Mutating a minibinder against a bacterial ABM domain-containing protein

Target sequence: MIKVVFTYRTTKKDLPELMEKFAESGRNPKFHSEVTNQKIEMFQRTDGEDVYIVLDIYYNSREEFEERTRFERSLPEWNALWFVPDIKHTEVSVDVFDVL

Starting binder, 90 residues: RSVLERLADILKEEGPRALYEFVEEYARREPDPGRILLMAVIGLAFLGVATEEDQELYMAEFSKLMGGEPPDAEEVLELARRIVERYEAQ

The two are predicted to dock like this:
């Protein structure tokens, strides 16, 4: 089992847009597949005008995480949601951990 | 114009009370209003009067949505009301 930690940075003003992308990612049935995460935990930290959103996402293996990522990137709707020209958030880091 | 774009416009042009009234009416008419209500609460939370408890509540409901479970519409609507009332009291 692995845990993937995604850290995003945005602003108070732009947080609703980022949260909408997360909501659509979870809600849209086009984004569902049999290879998916086992668990998601979401955390927020505010530092002045900066807002950090942290996702702890669990997968059975690195291979399942990679397969899920390929599935997402294969979808025009996913790319249109996440990879827009004027992105107002920063993906600060993606860190992969083995769960002991 | 999408409902989400209308939320942003209402908050900017008419203010938080008007946003609450819009989503209250939306919730009475829509069978699954939770996502829209939650987006409204997040926008309201940044008026500067949201507490850590408020943040914990909307983040918990948002985590449900990420897992494919609908938010609790009554709870989220009540949270929106409390934030707006707190804003108006200052």
């Amino acid at each position: 089992m692995i845990k993937v930690v995604f850290t995003y940075r945005t602003t108070k003003k732009d947080l609703p847009e980022l949260m909408e992308k997360f909501a659509e990612s979870g809600r849209n049935p086009k984004f569902h597949s049999e290879v998916t995460n086992q668990k998601i935990e979401m955390f927020q930290r505010t530092d002045g005008e900066d807002v950090y959103i942290v996702l702890d996402i669990y997968y059975n293996s690195r291979e399942e995480f990679e397969e899920r990522t390929r599935f997402e990137r294969s979808l025009p709707e996913w790319n249109a949601l996440w990879f827009v020209p004027d992105i107002k958030h920063t993906e600060v880091s993606v860190d992969v951990f083995d769960v002991l | 114009r999408s409902v989400l774009e209308r939320l942003a416009d209402i908050l900017k042009e008419e203010g938080p009370r008007a946003l609450y009234e819009f989503v209250e009416e939306y919730a009475r008419r829509e069978p699954d209003p939770g996502r829209i209500l939650l987006m409204a609460v997040i926008g309201l939370a940044f008026l500067g009067v949201a507490t850590e408890e408020d943040q914990e509540l909307y983040m918990a409901e948002f985590s449900k949505l990420m897992g494919g479970e609908p938010p609790d519409a009554e709870e989220v609507l009540e949270l929106a009301r409390r934030i707006v009332e707190r804003y108006e009291a200052q």

The site centres on a helical stretch of the target, where nonpolar Leu15, Pro16, Met19, Phe22 and Ala23 lie among charged Lys12, Lys13, Glu17, Glu20 and Arg27. Nearby target strands contribute Ile40, Met42 and Gln44. Every structure and effect reported here comes from computer prediction, not measurement.

1. The starting design, our first lead, has no reliable pose, so its contacts are unknown. Does L4M+F46S+Y58F, in binder helices 1, 3 and 4, make it bind better? Prediction: No, binding stays about the same. The mutant is no easier to place on the target, and the lead stands.

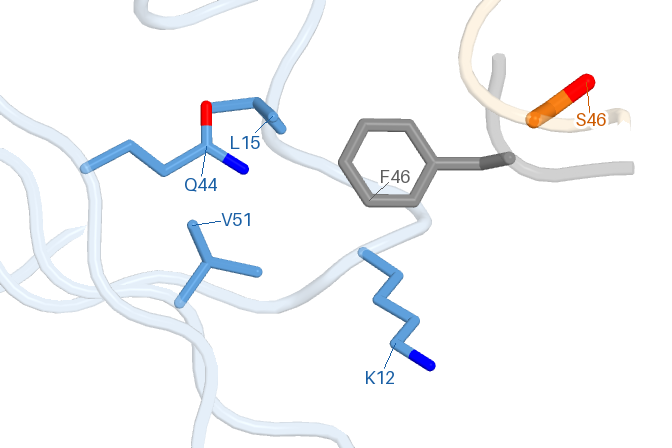
F46S is shown with the old side chain in gray, the new in orange, and target Lys12, Leu15, Gln44 and Val51 in blue. Each close-up shows one of several predicted models, with close polar atoms joined by dashes; a bond that most other predictions lack is treated as absent in the text.

2. True or false: with Y58S+L65P, both in helix 4, the binder no longer binds as well as the current lead. Prediction: True, it binds less well. There are no dependable contacts to explain this, though proline may disrupt the helix.

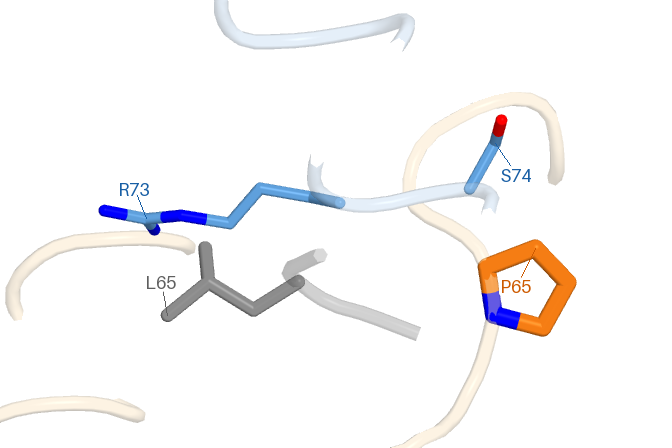
L65P is shown near target Arg73 and Ser74, with the old binder laid onto the new pose.

3. Is F46H+F62E, which replaces phenylalanines in helices 3 and 4, affinity-enhancing, affinity-reducing or affinity-neutral? Prediction: Affinity-reducing. The pose remains uncertain, and neither mutation can be blamed alone.

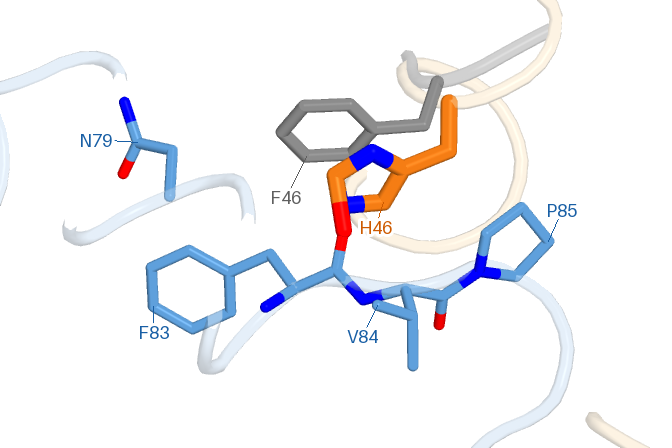
F46H is shown near target Asn79, Phe83, Val84 and Pro85, with the old binder laid onto the new pose.

4. How does binding shift, if at all, with K12E+E78D, in helices 1 and 5? Prediction: It shifts upward. The binder now has a credible pose, yet neither new residue touches the target consistently, so direct contacts do not explain the gain. Both mutations are carried forward.

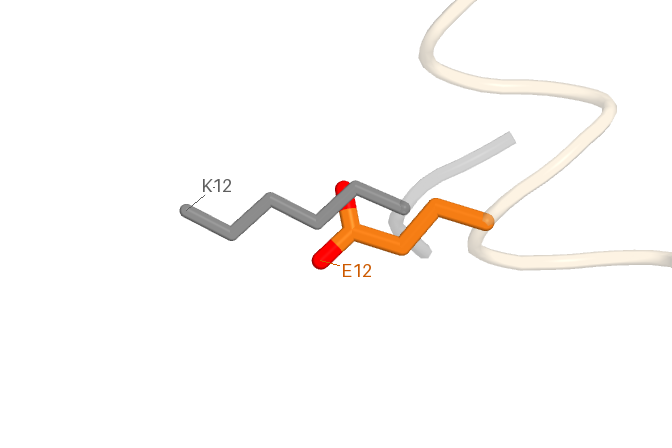
K12E is shown, with no target residue close enough to draw.

5. Binder Phe62, in helix 4, rests against target Met19, Phe22, Ala23 and Met42. What is the binding outcome of F62D? Prediction: Greatly impaired binding. The pose becomes unreliable, probably because burying a negative charge in this nonpolar patch is costly.

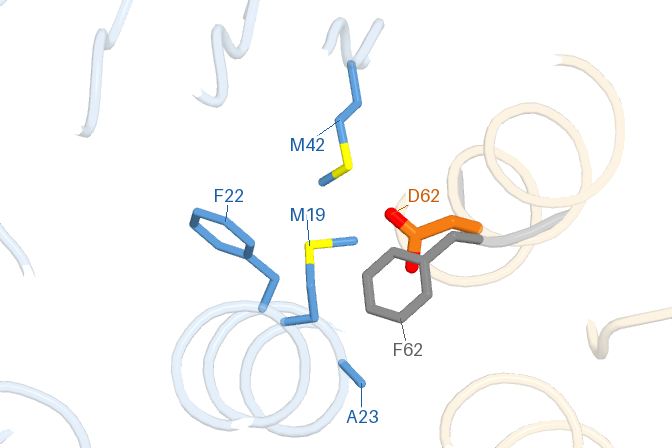
F62D is laid onto the earlier pose, beside target Met19, Phe22, Ala23 and Met42.

6. In helix 4, binder Met59 and Met66 both touch target Met42, and Met66 also reaches target Phe22, Ile40 and Leu55. Does M59W+M66N improve binding? Prediction: No, it binds far worse. No clear pose remains. Tryptophan may crowd the interface, or asparagine may be too polar for its surroundings.

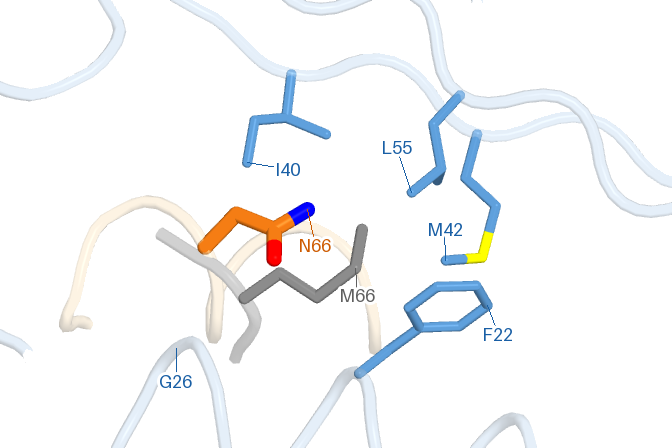
M66N is laid onto the earlier pose, beside target Phe22, Ile40, Met42 and Leu55.

7. Binder Phe46 lies against target Lys12 and Leu15, while binder Met59 and Phe62 cover the patch around target Met42. True or false: F46D+M59Y+F62I binds less well than the current lead. Prediction: True, and by a wide margin. The mutant cannot be placed reliably. Changing three packing residues together may spoil the fit, but their effects cannot be separated.

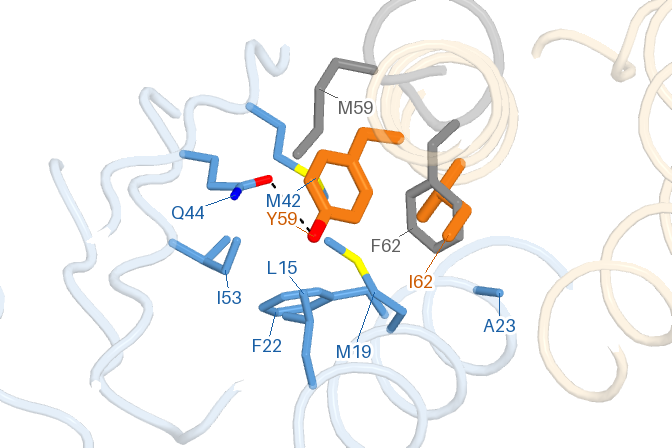
F62I and M59Y are shown with target Met19, Phe22, Ala23, Met42 and Gln44.

8. Binder Leu65 contacts target Ala23 and Arg27, and binder Met66 sits in its nonpolar patch. Does L65R+M66F enhance affinity, reduce it or leave it alone? Prediction: Strongly affinity-reducing. The pose is again uncertain. Arginine may repel target Arg27, and a rigid ring may not fit where flexible methionine does.

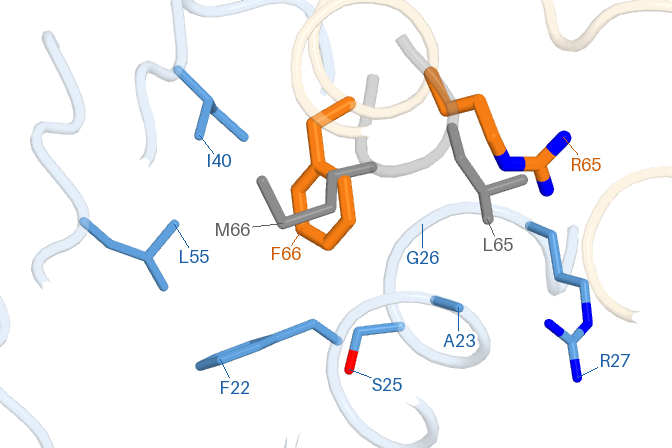
M66F and L65R are shown with target Phe22, Ala23, Arg27, Ile40 and Leu55.

9. Binder Arg35, in helix 3, forms a salt bridge with target Glu20 and touches target Ala23 and the similarly charged Arg27. How does binding shift with R35W? Prediction: It shifts sharply upward. Trp35 lies against target Arg27, and binder Met39, Gln55 and Met59 gain contacts with target Pro16, Gln44 and Met19, respectively. The broad aromatic ring plausibly suits arginine and helps the helices settle. R35W joins the current lead.

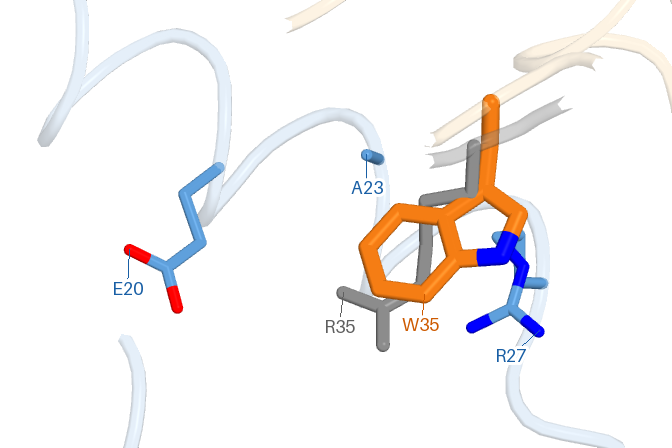
R35W is shown with target Glu20, Ala23 and Arg27.

10. Binder Phe46 still meets target Lys12 and Leu15, and binder Phe62 still covers the nonpolar patch. How would you characterise the outcome of F46Q+F62S? Prediction: Improved binding. Gln46 keeps both contacts, while Ser62 only grazes target Met19 and Met42. Binder Met39 moves from target Pro16 to Ala23, and binder Met66 picks up target Leu55. Glutamine may suit this partly polar edge, and uncharged serine seems tolerable, but neither is tested alone. Both are kept.

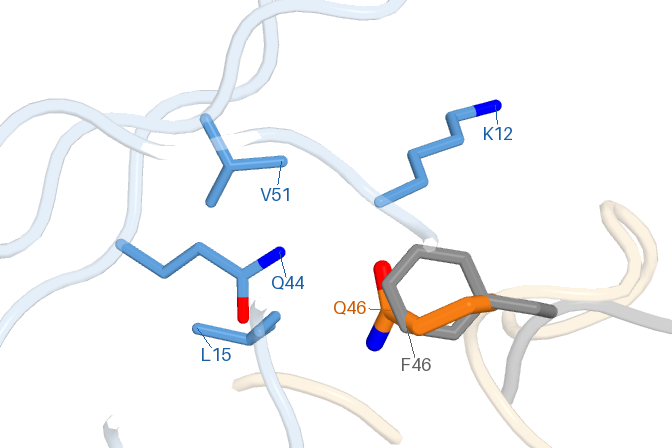
F46Q is shown with target Lys12, Leu15, Gln44 and Val51.

11. Binder Ser63, in helix 4, hydrogen-bonds to the backbone of target Met42, and Gly68, in a binder loop, brushes target Gly26. Does S63F+G68Q bind better? Prediction: No, it binds far worse. No trustworthy pose emerges. Losing the hydrogen bond may matter in this design, or the loop may need glycine's flexibility.

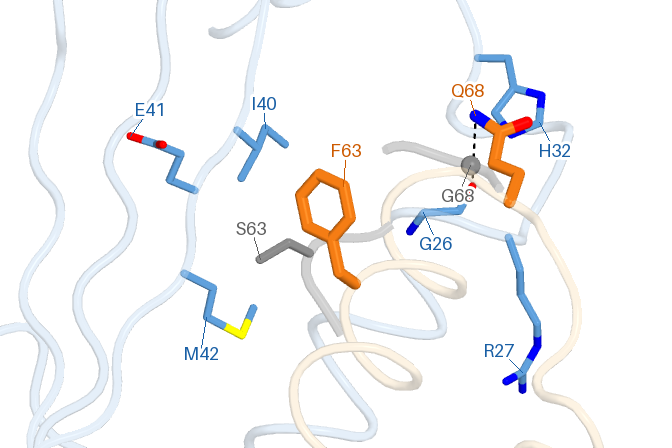
S63F and G68Q are shown with target Gly26, Arg27, Ile40, Glu41 and Met42.

12. Binder Gly43, in helix 3, lightly touches target Pro16, while binder Met59 contacts target Met19, Met42, Phe43 and Gln44. True or false: G43D+M59G falls short of the current lead. Prediction: True, it binds much less well. Asp43 only skims target Pro16, and Gly59 makes no lasting contact. Among other shifts, binder Leu4 gains target Glu17, but binder Gln55 loses its hydrogen bond to the backbone of target Gln44. Lost methionine packing is a plausible cause, though the new charge may contribute.

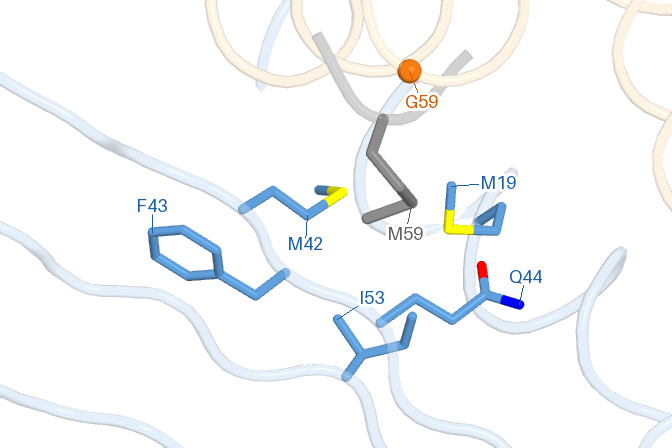
M59G is shown with target Met19, Met42, Phe43, Gln44 and Ile53.

13. Binder Trp35 leans on target Arg27, binder Ser62 grazes the nonpolar patch, and binder Ser63 bonds to the target backbone. How would you categorise the effect of W35R+S62F+S63F on affinity? Prediction: Affinity-enhancing. Arg35 regains its salt bridge to target Glu20, though it sits near target Arg27. Phe62 again covers target Met19, Phe22, Ala23 and Met42, while Phe63 just reaches Met42. Binder Gln55 loses target Gln44, but in helix 1, Glu5 and Asp9 form salt bridges with target Lys88 and Lys13. These pairs and the refilled patch may outweigh the lost hydrogen bonds. All three mutations are kept.

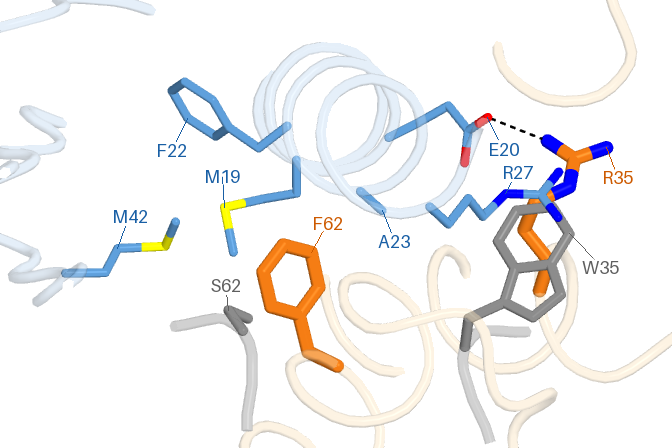
S62F and W35R are shown with target Met19, Glu20, Phe22, Ala23, Arg27 and Met42.

14. Binder Arg35 pairs with target Glu20, and binder Ile42, in the same helix, touches target Leu15, Pro16 and Met19. How does binding shift with R35D+I42F? Prediction: It doesn't shift appreciably. Asp35 pairs with target Arg27 but sits near Glu20, apparently trading one mix of attraction and repulsion for another. Phe42 retains target Pro16 and Met19. The current lead stays.

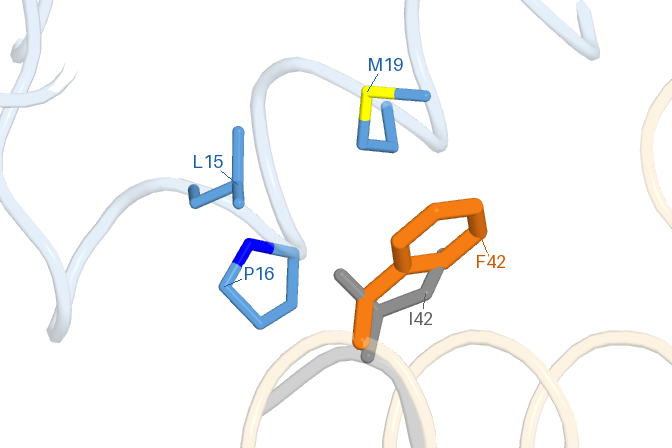
I42F is shown with target Leu15, Pro16 and Met19.

15. What is the binding outcome of R35M, which replaces target Glu20's partner with an uncharged chain? Prediction: Essentially unchanged binding. Met35 lies along target Glu20, Ala23, Glu24 and Arg27, while binder Asp9 loses its salt bridge to target Lys13. Added packing may offset the lost charge pairs. The mutation is not kept.

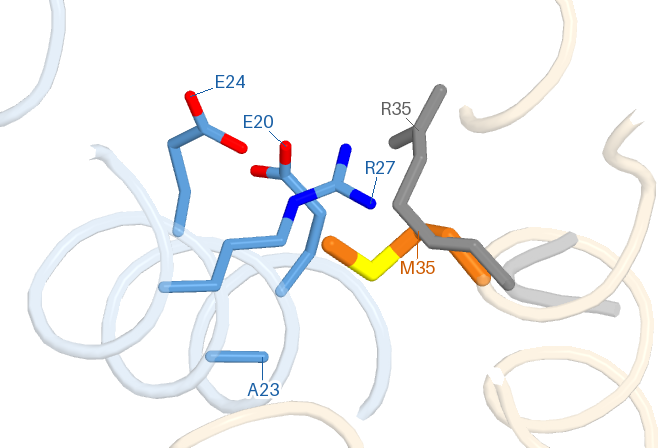
R35M is shown with target Glu20, Ala23, Glu24 and Arg27.

16. Does R35V, which swaps that same salt-bridging arginine for a short branched side chain, improve binding? Prediction: No, binding stays about the same. Val35 scarcely reaches target Glu20 and Arg27, suggesting that arginine brings little net benefit here. The current lead stays.

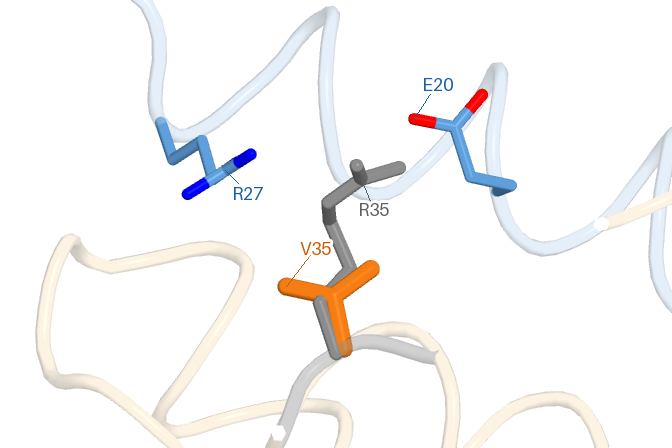
R35V is shown with target Glu20 and Arg27.

The best design overall is mutant 13, which differs from the start by K12E+F46Q+S63F+E78D. It has a confidently modelled interface and is predicted to bind far better than the start.

Final sequence: RSVLERLADILEEEGPRALYEFVEEYARREPDPGRILLMAVIGLAQLGVATEEDQELYMAEFFKLMGGEPPDAEEVLDLARRIVERYEAQ

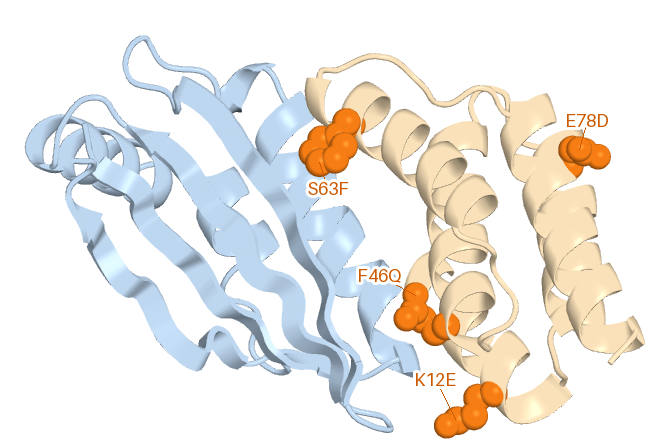
The final complex is shown with the target in pale blue, the binder in pale orange, and side chains that differ from the start as orange spheres.

For this target, the predictions favor a nonpolar core on binder helices 3 and 4. Binder Met39 and Ile42 cover target Pro16 and Met19, while binder Met59, Phe62, Leu65 and Met66 together span target Met19, Phe22, Ala23 and Met42. Around that core they favor polar partners: binder Gln46 hydrogen-bonds to target Gln44, binder Glu5 pairs with target Lys88, and binder Asp9 and Glu12 pair with target Lys13. Binder position 35, between opposite charges, accepts varied side chains, and tryptophan gives a large predicted gain in the one background where it is tested alone.

The clearest thing to avoid is a negative charge at binder position 62. The predictions also disfavor combinations that replace binder Met59, Leu65, Met66 or Gly68, although none of those mutations is tested by itself.